Side-chain substitutions in an antibody Fv directed at a mosquito HD domain protein

The site sets charged loops beside helices that carry both small nonpolar residues and polar ones. A binder must accommodate acidic, basic and hydrophobic surface together, and each polar group it buries needs a partner to replace the water it loses. The target is an HD domain-containing protein from Anopheles atroparvus, possibly a single domain of it.

Target sequence: MAGITSEELLKTYTKCVNFAAIKHRNQRRLDTEQTPYVNHPIGVAYILTAEAGVTNLEVLQAAILHDTVEDTETTFEEIETHFGATVRSLVQERHDC

Starting Fv: VH: EVHLVESGGALVKPGGSLKLSCAASGFLLMYFHFSWVRQTPDKRLEWVATIKSDGKNTYYPDSVKGQFTISRDNAKNTLYLQMSSLKSEDTAMYYCSITQHRMPLYWGQGTSVTVSS VL: DVLMTQTPLSLPVSLGDQASISCKSSQSLVDFLGLNYLEWYLQKPGQSPKLLVYKASNRYSGVPDRFSGSGSGTDFTLKISRVEAEDLGTYYCFQSRYRPWAFGGGTKLEIK

This is the structural model for those sequences.
């Protein structure tokens, strides 16, 4: 919290959402409407904030990114470069199972 | 709209080989992961292969690793399962499926493989 | 490997009854995001399996609301509030938290 402004936090979160949207751009959910896949990780982040009261930035970024390595060309190194080692670690721990 | 049709199932002698195909229509397959799942005569279901949308990453359980090979030809909208060194335990109905978020979503109707002398 | 245990093996019912099917895993299927990697499928006679419920509790598109999934971690339940003839068949749970992915042994829902 110290040293990060609300503006910086918003910019960093929005960057993460945009990154995931680009990575999932060609992926569709297999439902009757074939909606963009990125709705799923955004929905996970929404439930964490709105229903569970989770507001930790790095946990929310990991929720947004959790299928990027598994389902797209994204690498763990790319995640670390853009979002830091903690976010990479969270995504990697889930993926490695 | 979405349609998966498996083919290539046959009666094969033990030790033989067989290549199954899964023709897909109604959507762009190159954006999806795919799996093969088999159902043995006792009605048990077993996951046997997954190929990711990149066409490079493949996964198998130990029971068929080195025996089965999953592949895809995105230009033909077709998936394959190459099976070798077939045993009586490989007798099953083989389904292909579209896999998303680690789960088979849409399944074909299956193709029957019987391994018997 | 994760062992998936379904009970009962066979569940005879009368139409209109409530039915309840249990699935237990030998390892926890929930991740740090609270997602449970557990699905329910129905295979009607002569057909391939069809998805009913994903991630433990979410009904798939077009599935009637008399189906509900619940549970977390290692213990999961599928309930049918009022069984109809089209619900007959074999129900399978499926886990994809850990490779190799695995199905339960199945529960046959049939008329008494």
């Amino acid at each position: 919290m110290a040293g990060i402004t609300s503006e910086e936090l918003l910019k960093t979160y929005t960057k993460c959402v945009n990154f995931a949207a680009i990575k999932h751009r060609n992926q569709r959910r297999l439902d009757t409407e074939q909606t963009p896949y990125v709705n799923h990780p955004i929905g996970v982040a929404y439930i964490l904030t709105a229903e569970a009261g989770v507001t930790n930035l790095e946990v929310l970024q990991a929720a947004i990114l959790h299928d990027t390595v598994e389902d797209t060309e994204t690498t763990f190194e790319e995640i670390e470069t853009h979002f830091g080692a903690t976010v990479r670690s969270l995504v990697q721990e889930r993926h490695d199972c | 709209e979405v349609h998966l049709v498996e083919s290539g199932g046959a009666l094969v002698k033990p030790g033989g080989s067989l290549k199954l195909s899964c023709a897909a229509s109604g959507f762009l397959l190159m954006y999806f992961h795919f799996s093969w799942v088999r159902q043995t005569p006792d009605k048990r279901l077993e996951w046997v292969a997954t190929i990711k949308s990149d066409g490079k990453n493949t996964y198998y359980p130990d029971s068929v690793k080195g025996q089965f090979t999953i592949s895809r030809d995105n230009a033909k909208n077709t998936l394959y399962l190459q099976m070798s060194s077939l045993k009586s335990e490989d007798t099953a109905m083989y389904y292909c499926s579209i896999t998303q978020h680690r789960m088979p979503l849409y399944w074909g109707q299956g193709t029957s493989v019987t391994v018997s002398s | 490997d994760v062992l998936m245990t379904q009970t009962p093996l066979s569940l005879p019912v009368s139409l209109g009854d409530q039915a309840s099917i249990s699935c237990k895993s030998s390892q926890s299927l929930v991740d740090f995001l609270g997602l449970n990697y557990l699905e329910w499928y129905l295979q009607k006679p002569g057909q391939s399996p069809k998805l009913l419920v994903y991630k433990a509790s979410n009904r798939y598109s077009g599935v009637p609301d008399r189906f509900s999934g619940s549970g977390s971690g290692t213990d999961f339940t599928l309930k049918i509030s009022r069984v109809e003839a089209e619900d007959l068949g074999t129900y399978y749970c499926f886990q994809s938290r850990y490779r190799p992915w695995a199905f339960g042994g199945g529960t046959k829902l049939e008329i008494k």

Every structure and outcome here is a model's prediction, and no binding has been measured. H: and L: mark the antibody's heavy and light chains, each numbered sequentially; unprefixed residues belong to the target. Each mutant is made from, and compared with, the best design so far, called the incumbent.

(1) H:Tyr31 to Ser with H:Gln100 to Leu ranks worse than the starting design. The tyrosine rests against Asn26, while the glutamine hydrogen-bonds to the backbone of Arg28 and Leu30. Serine only grazes the target, and leucine meets Leu30 but has no polar side-chain atoms. The pose shifts, plausibly because the hold on this loop loosens.

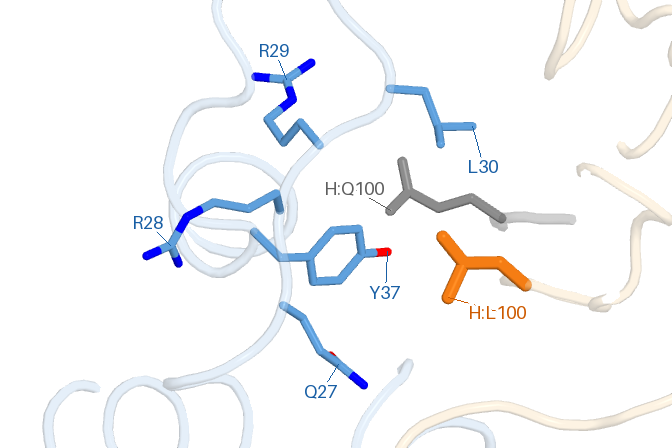
H:Gln100 to Leu near Arg28, Arg29 and Leu30, with the old side chain gray, the new one orange and target residues blue. In every panel, a dashed line is a polar contact in that particular model; a bond that most other predictions lack is treated as absent in the text.

(2) L:Tyr37 to Ser with L:Arg97 to Tyr scores level with the incumbent. Serine gives up the hydrogen bond and packing with Arg94, while the new tyrosine settles against Cys97. Either the Arg94 contact is dispensable or the changes offset each other.

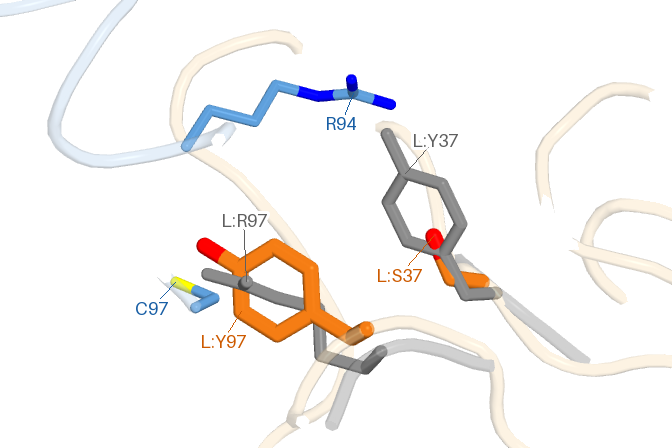
L:Tyr37 to Ser and L:Arg97 to Tyr, with Arg94 and Cys97.

(3) L:Tyr37 to Phe with L:Tyr98 to Asp ranks lower. The model cannot place this mutant reliably, so its contacts are unknown. The substitutions remove the hydroxyl that bonds to Arg94 and the ring that covers Cys97, and either could matter.

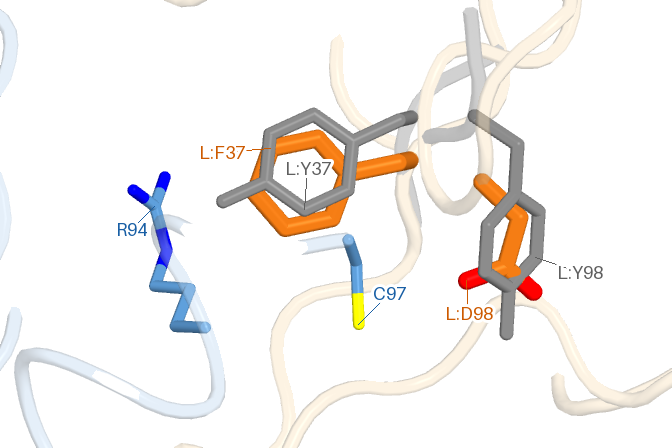
L:Tyr37 to Phe and L:Tyr98 to Asp, with Arg94 and Cys97.

(4) H:Phe32 to Leu with H:Gln100 to Ile scores far below the incumbent. No dependable pose emerges. The phenyl ring originally lies against Arg28 and Leu30, whose backbone the glutamine bonds to, so both substitutions probably disturb the same loop.

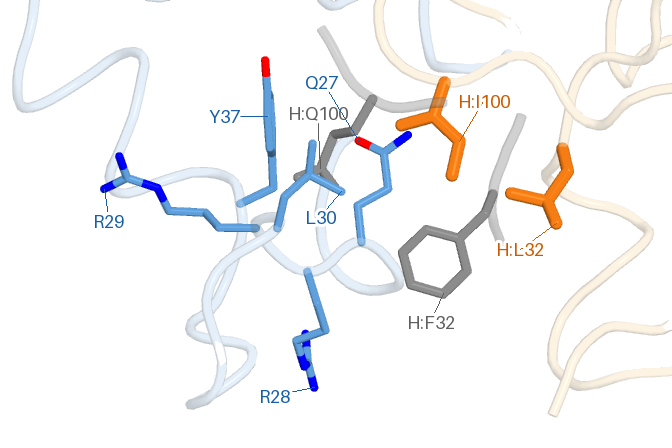
H:Phe32 to Leu and H:Gln100 to Ile beside Arg28, Arg29 and Leu30.

(5) H:Ser53 to Ala with L:Tyr60 to Phe leaves the ranking about unchanged. The serine merely brushes Asp71. Phenylalanine lies against Leu30 and Asp31 without the tyrosine's hydrogen bond to the Leu30 backbone, but H:Tyr106 now supplies one, which may compensate.

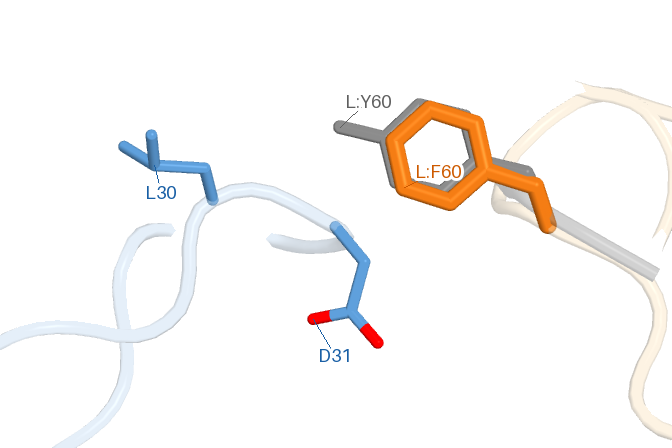
L:Tyr60 to Phe beside Leu30 and Asp31.

(6) H:His101 to Met with L:Phe32 to Glu ranks about the same. Methionine replaces hydrogen bonds to His40, His66 and Asp67 with packing on Tyr37 and His40. Glutamate abandons Ala62, Leu90 and Arg94 and sits near the like-charged Glu93. The contacts do not explain why these losses are tolerated.

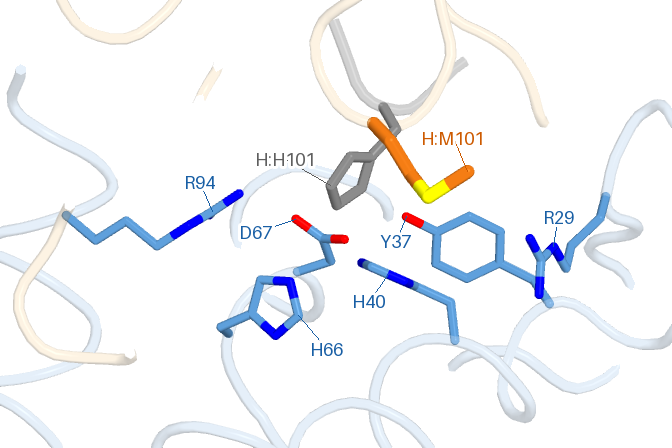
H:His101 to Met among Tyr37, His40, His66 and Asp67.

(7) H:Ser53 to Ala with L:Tyr37 to Glu scores on a par with the incumbent. Alanine again makes no lasting contact. Glutamate exchanges the tyrosine's hydrogen bond and packing for a salt bridge with Arg94, a natural pairing that brings no evident gain.

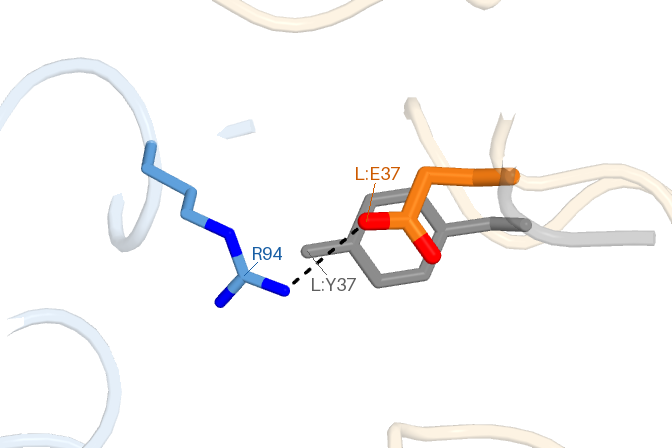
L:Tyr37 to Glu opposite Arg94.

(8) H:Gln100 to Glu with L:Leu33 to Phe ranks higher and becomes the incumbent. Glutamate retains a hydrogen bond to the Leu30 backbone and adds a salt bridge with Arg29. Phenylalanine keeps Val44, Ala63 and His66 and also reaches Ala62, where small helical side chains presumably leave room for a ring. H:Tyr31 gains a backbone hydrogen bond with Arg28. Either substitution could be responsible.

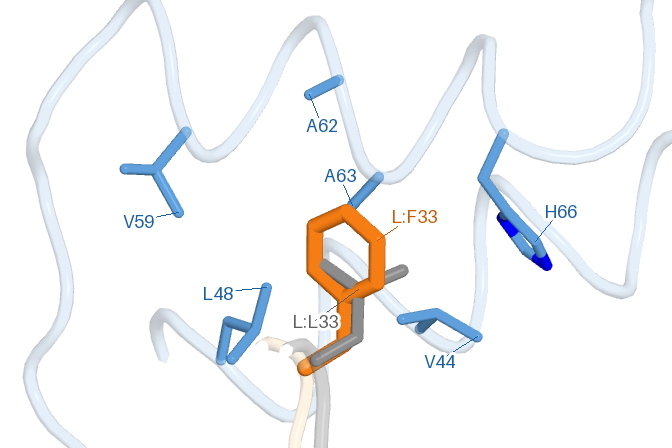
L:Leu33 to Phe against Val44, Ala62, Ala63 and His66.

(9) H:Lys52 to Leu with H:Asn57 to Thr ranks far worse. The prediction settles on no trustworthy pose. In the incumbent, the lysine forms salt bridges with Glu70 and Asp71, and the asparagine bonds to the backbone of Glu70 and Thr72. Leucine cannot pair with this acidic loop, and threonine may be too short.

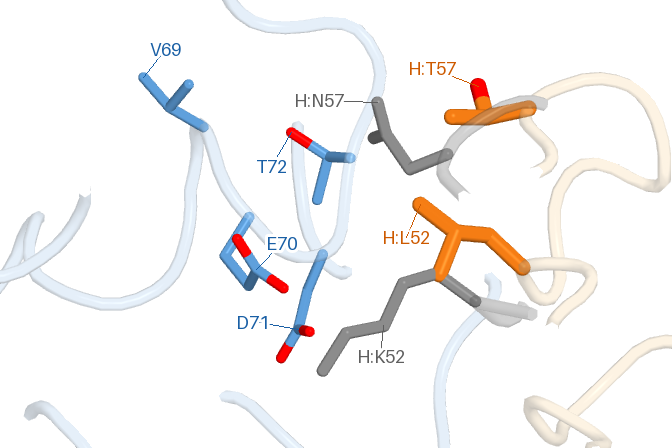
H:Lys52 to Leu and H:Asn57 to Thr beside Glu70, Asp71 and Thr72.

(10) H:Tyr31 to Asn with L:Arg99 to Lys scores far below the incumbent. Asparagine loses the packing and backbone bond with Arg28 and scarcely reaches Asn26. Lysine keeps the arginine's charge but not its hydrogen bond to the His95 backbone. The pose moves and H:Phe32 loses contacts too, suggesting that the neighboring rings act together.

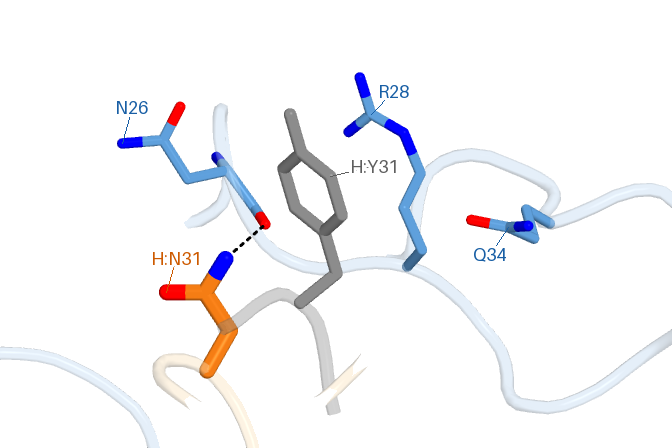
H:Tyr31 to Asn near Asn26, Arg28 and Gln34.

(11) H:Leu29 to Met with H:His101 to Ser scores above the incumbent and is carried forward. Neither residue at H:29 holds a steady target contact. Serine relinquishes hydrogen bonds to Tyr37 and His40 and only skims the surface. The contacts offer no explanation, although a smaller side chain might relieve crowding.

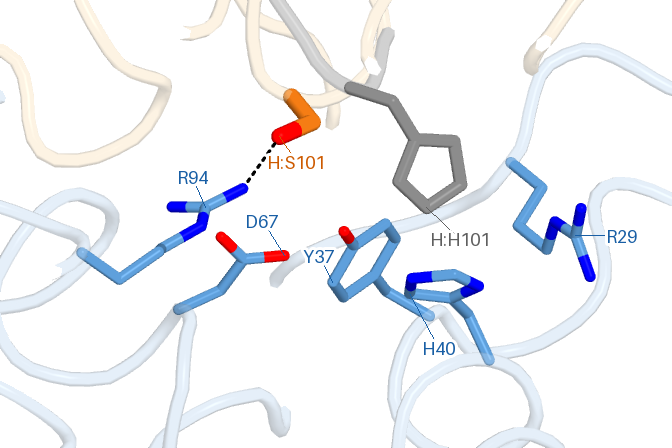
H:His101 to Ser near Tyr37, His40 and Asp67.

(12) L:Leu35 to Trp with L:Arg99 to Tyr ranks far lower. Leucine fits against Val44, whereas tryptophan only grazes it and Ile47, perhaps being too bulky. Tyrosine loses the bond to the His95 backbone, and new hydrogen bonds with Glu70 and the Cys97 backbone do not rescue the mutant.

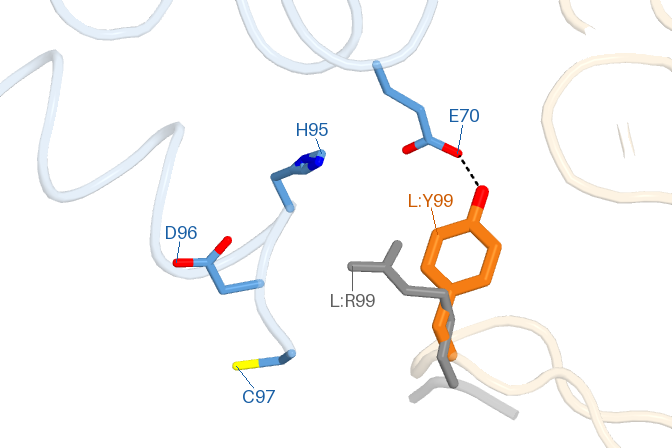
L:Arg99 to Tyr among Glu70, His95 and Cys97.

(13) H:Tyr106 to Phe with L:Tyr37 to Phe ranks worse. H:Phe106 makes fuller contact with Leu30, while L:Phe37 stays against Arg94 without the hydrogen bond. Since serine at L:37 also loses that bond in a neutral mutant, its absence is an incomplete explanation. A wholly nonpolar ring may suit this spot poorly.

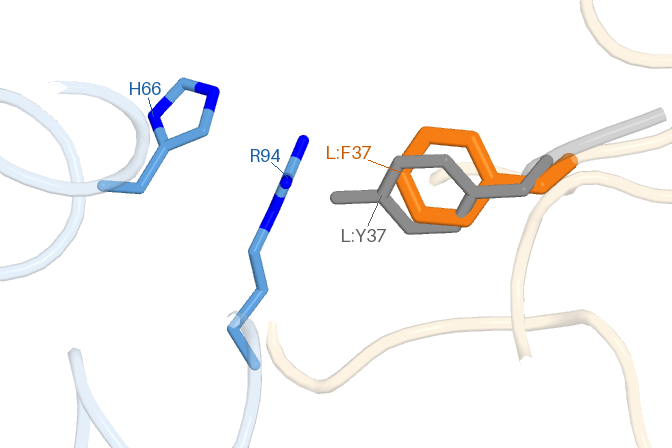
L:Tyr37 to Phe beside Arg94 and His66.

(14) H:Phe32 to Leu with L:Asp31 to Lys scores far lower. No pose is predicted with confidence. The phenylalanine spans Arg28, Leu30 and Gln34, a surface leucine probably cannot cover. The aspartate has no steady contact, but it pairs with Arg94 in the starting design, so lysine could introduce repulsion.

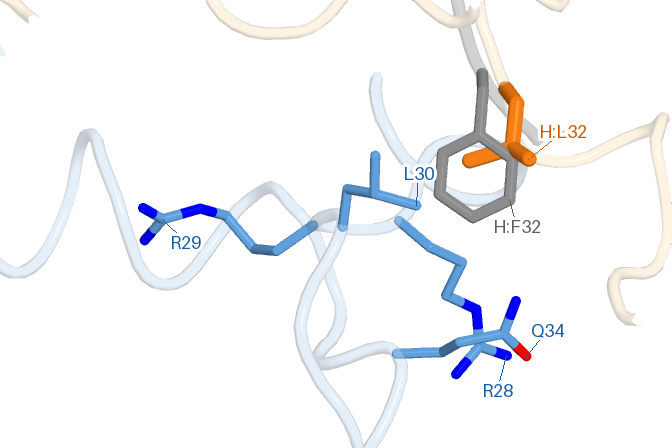
H:Phe32 to Leu near Arg28, Leu30 and Gln34.

(15) H:Tyr31 to Phe with H:Leu105 to Ala ranks level with the incumbent. Phenylalanine preserves the packing on Asn26 and Arg28 and the backbone bond, suggesting that the ring matters more than the hydroxyl. Alanine largely withdraws from Leu30, whose backbone gains a hydrogen bond from L:Tyr60.

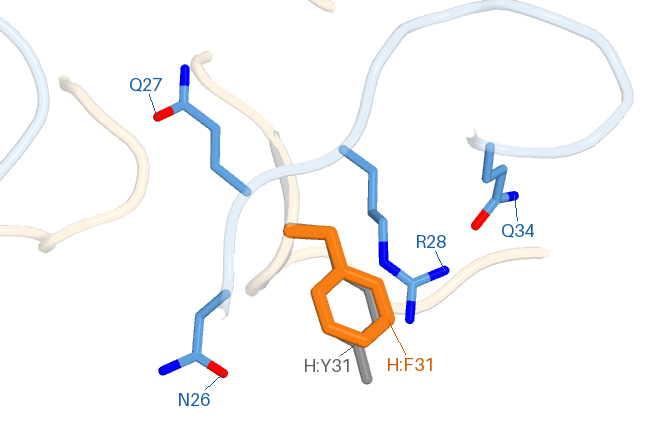
H:Tyr31 to Phe beside Asn26 and Arg28.

(16) H:Glu100 to Ala with L:Tyr98 to Arg ranks far below the incumbent. Alanine forfeits both the Arg29 salt bridge and the bond to the Leu30 backbone, while arginine still lies against Cys97. The loss at H:100 seems the likelier cause, though it is not isolated.

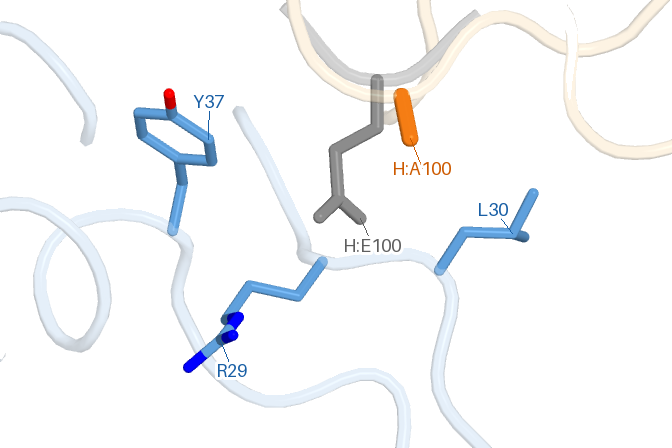
H:Glu100 to Ala near Arg29, Leu30 and Tyr37.

(17) H:His33 to Asn with H:Asp54 to Thr ranks better and replaces the incumbent. Asparagine gives up hydrogen bonds to Gln27 and Asp71. Threonine removes a negative charge near Asp71 and Glu73 and rests on Thr72. H:Lys56 gains a salt bridge with Glu73, and H:Asn57 bonds to the Val69 backbone. Reduced repulsion may let this acidic loop sit closer, but the two substitutions cannot be separated.

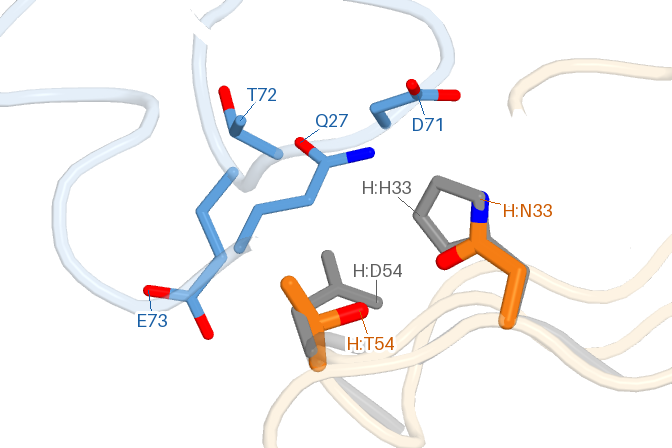
H:His33 to Asn and H:Asp54 to Thr, with Gln27, Asp71, Thr72 and Glu73.

(18) H:Glu100 to Tyr with L:Asp31 to Glu scores far worse. Tyrosine lies against Arg29 and Tyr37 but forms neither the salt bridge nor the backbone bond, so packing appears to be a poor replacement. Both acids at L:31 only brush Arg94. The contacts of H:Thr54 with Thr72 and L:Leu35 with Val44 also lapse.

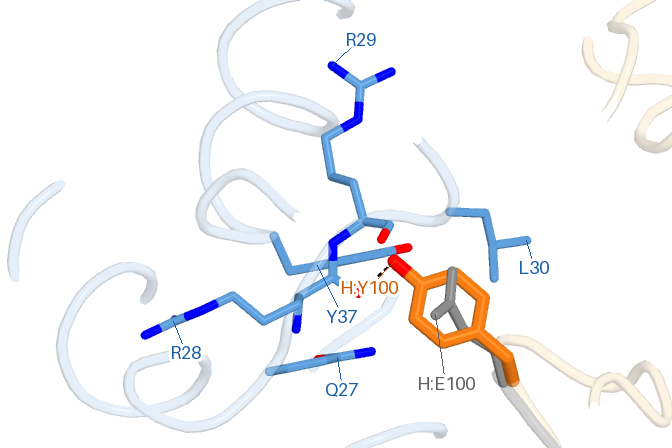
H:Glu100 to Tyr near Arg29, Leu30 and Tyr37, with the old binder laid onto the new pose.

The best design is mutant 17, which ranks far above the start and has a confidently predicted interface. It carries H:Leu29 to Met, H:His33 to Asn, H:Asp54 to Thr, H:Gln100 to Glu, H:His101 to Ser and L:Leu33 to Phe.

Final Fv: VH: EVHLVESGGALVKPGGSLKLSCAASGFLMMYFNFSWVRQTPDKRLEWVATIKSTGKNTYYPDSVKGQFTISRDNAKNTLYLQMSSLKSEDTAMYYCSITESRMPLYWGQGTSVTVSS VL: DVLMTQTPLSLPVSLGDQASISCKSSQSLVDFFGLNYLEWYLQKPGQSPKLLVYKASNRYSGVPDRFSGSGSGTDFTLKISRVEAEDLGTYYCFQSRYRPWAFGGGTKLEIK

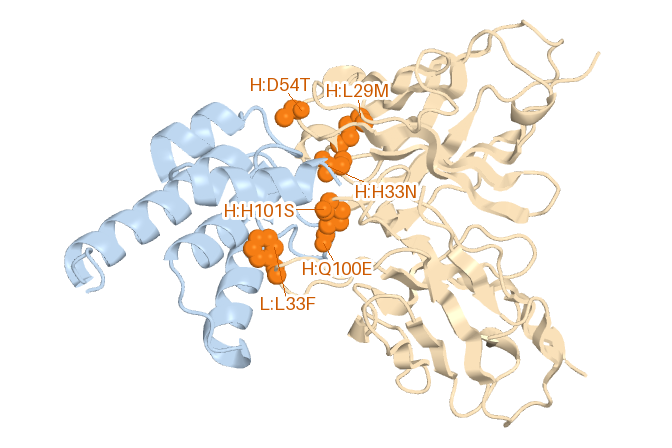
The final complex, with the target pale blue, the binder pale orange and side chains that differ from the start as orange spheres.

Because every mutant pairs two substitutions, preferences at single positions are inferences. At the loop from Asn26 to Leu30, the predictions favor aromatic rings at H:31 and H:32, and a glutamate at H:100 that engages both Arg29 and the Leu30 backbone. Along the acidic loop from Glu70 to Glu73, they favor lysines at H:52 and H:56, asparagine at H:57 and an uncharged residue at H:54; H:Arg102, never varied, also pairs with Glu70. On the helices they favor phenylalanine at L:33 over Ala62 and Ala63 and leucine at L:35 against Val44. Near His95 and Cys97, they favor keeping L:Tyr98 and L:Arg99. The histidine hydrogen bonds at H:33 and H:101 appear expendable.

The predictions argue against aliphatic or aromatic residues at H:100, giving up the rings at H:31 or H:32, and removing the charge at H:52. Tryptophan at L:35, phenylalanine at L:37 and replacements of L:Asp31 occur only in lower-ranked mutants and are also best avoided.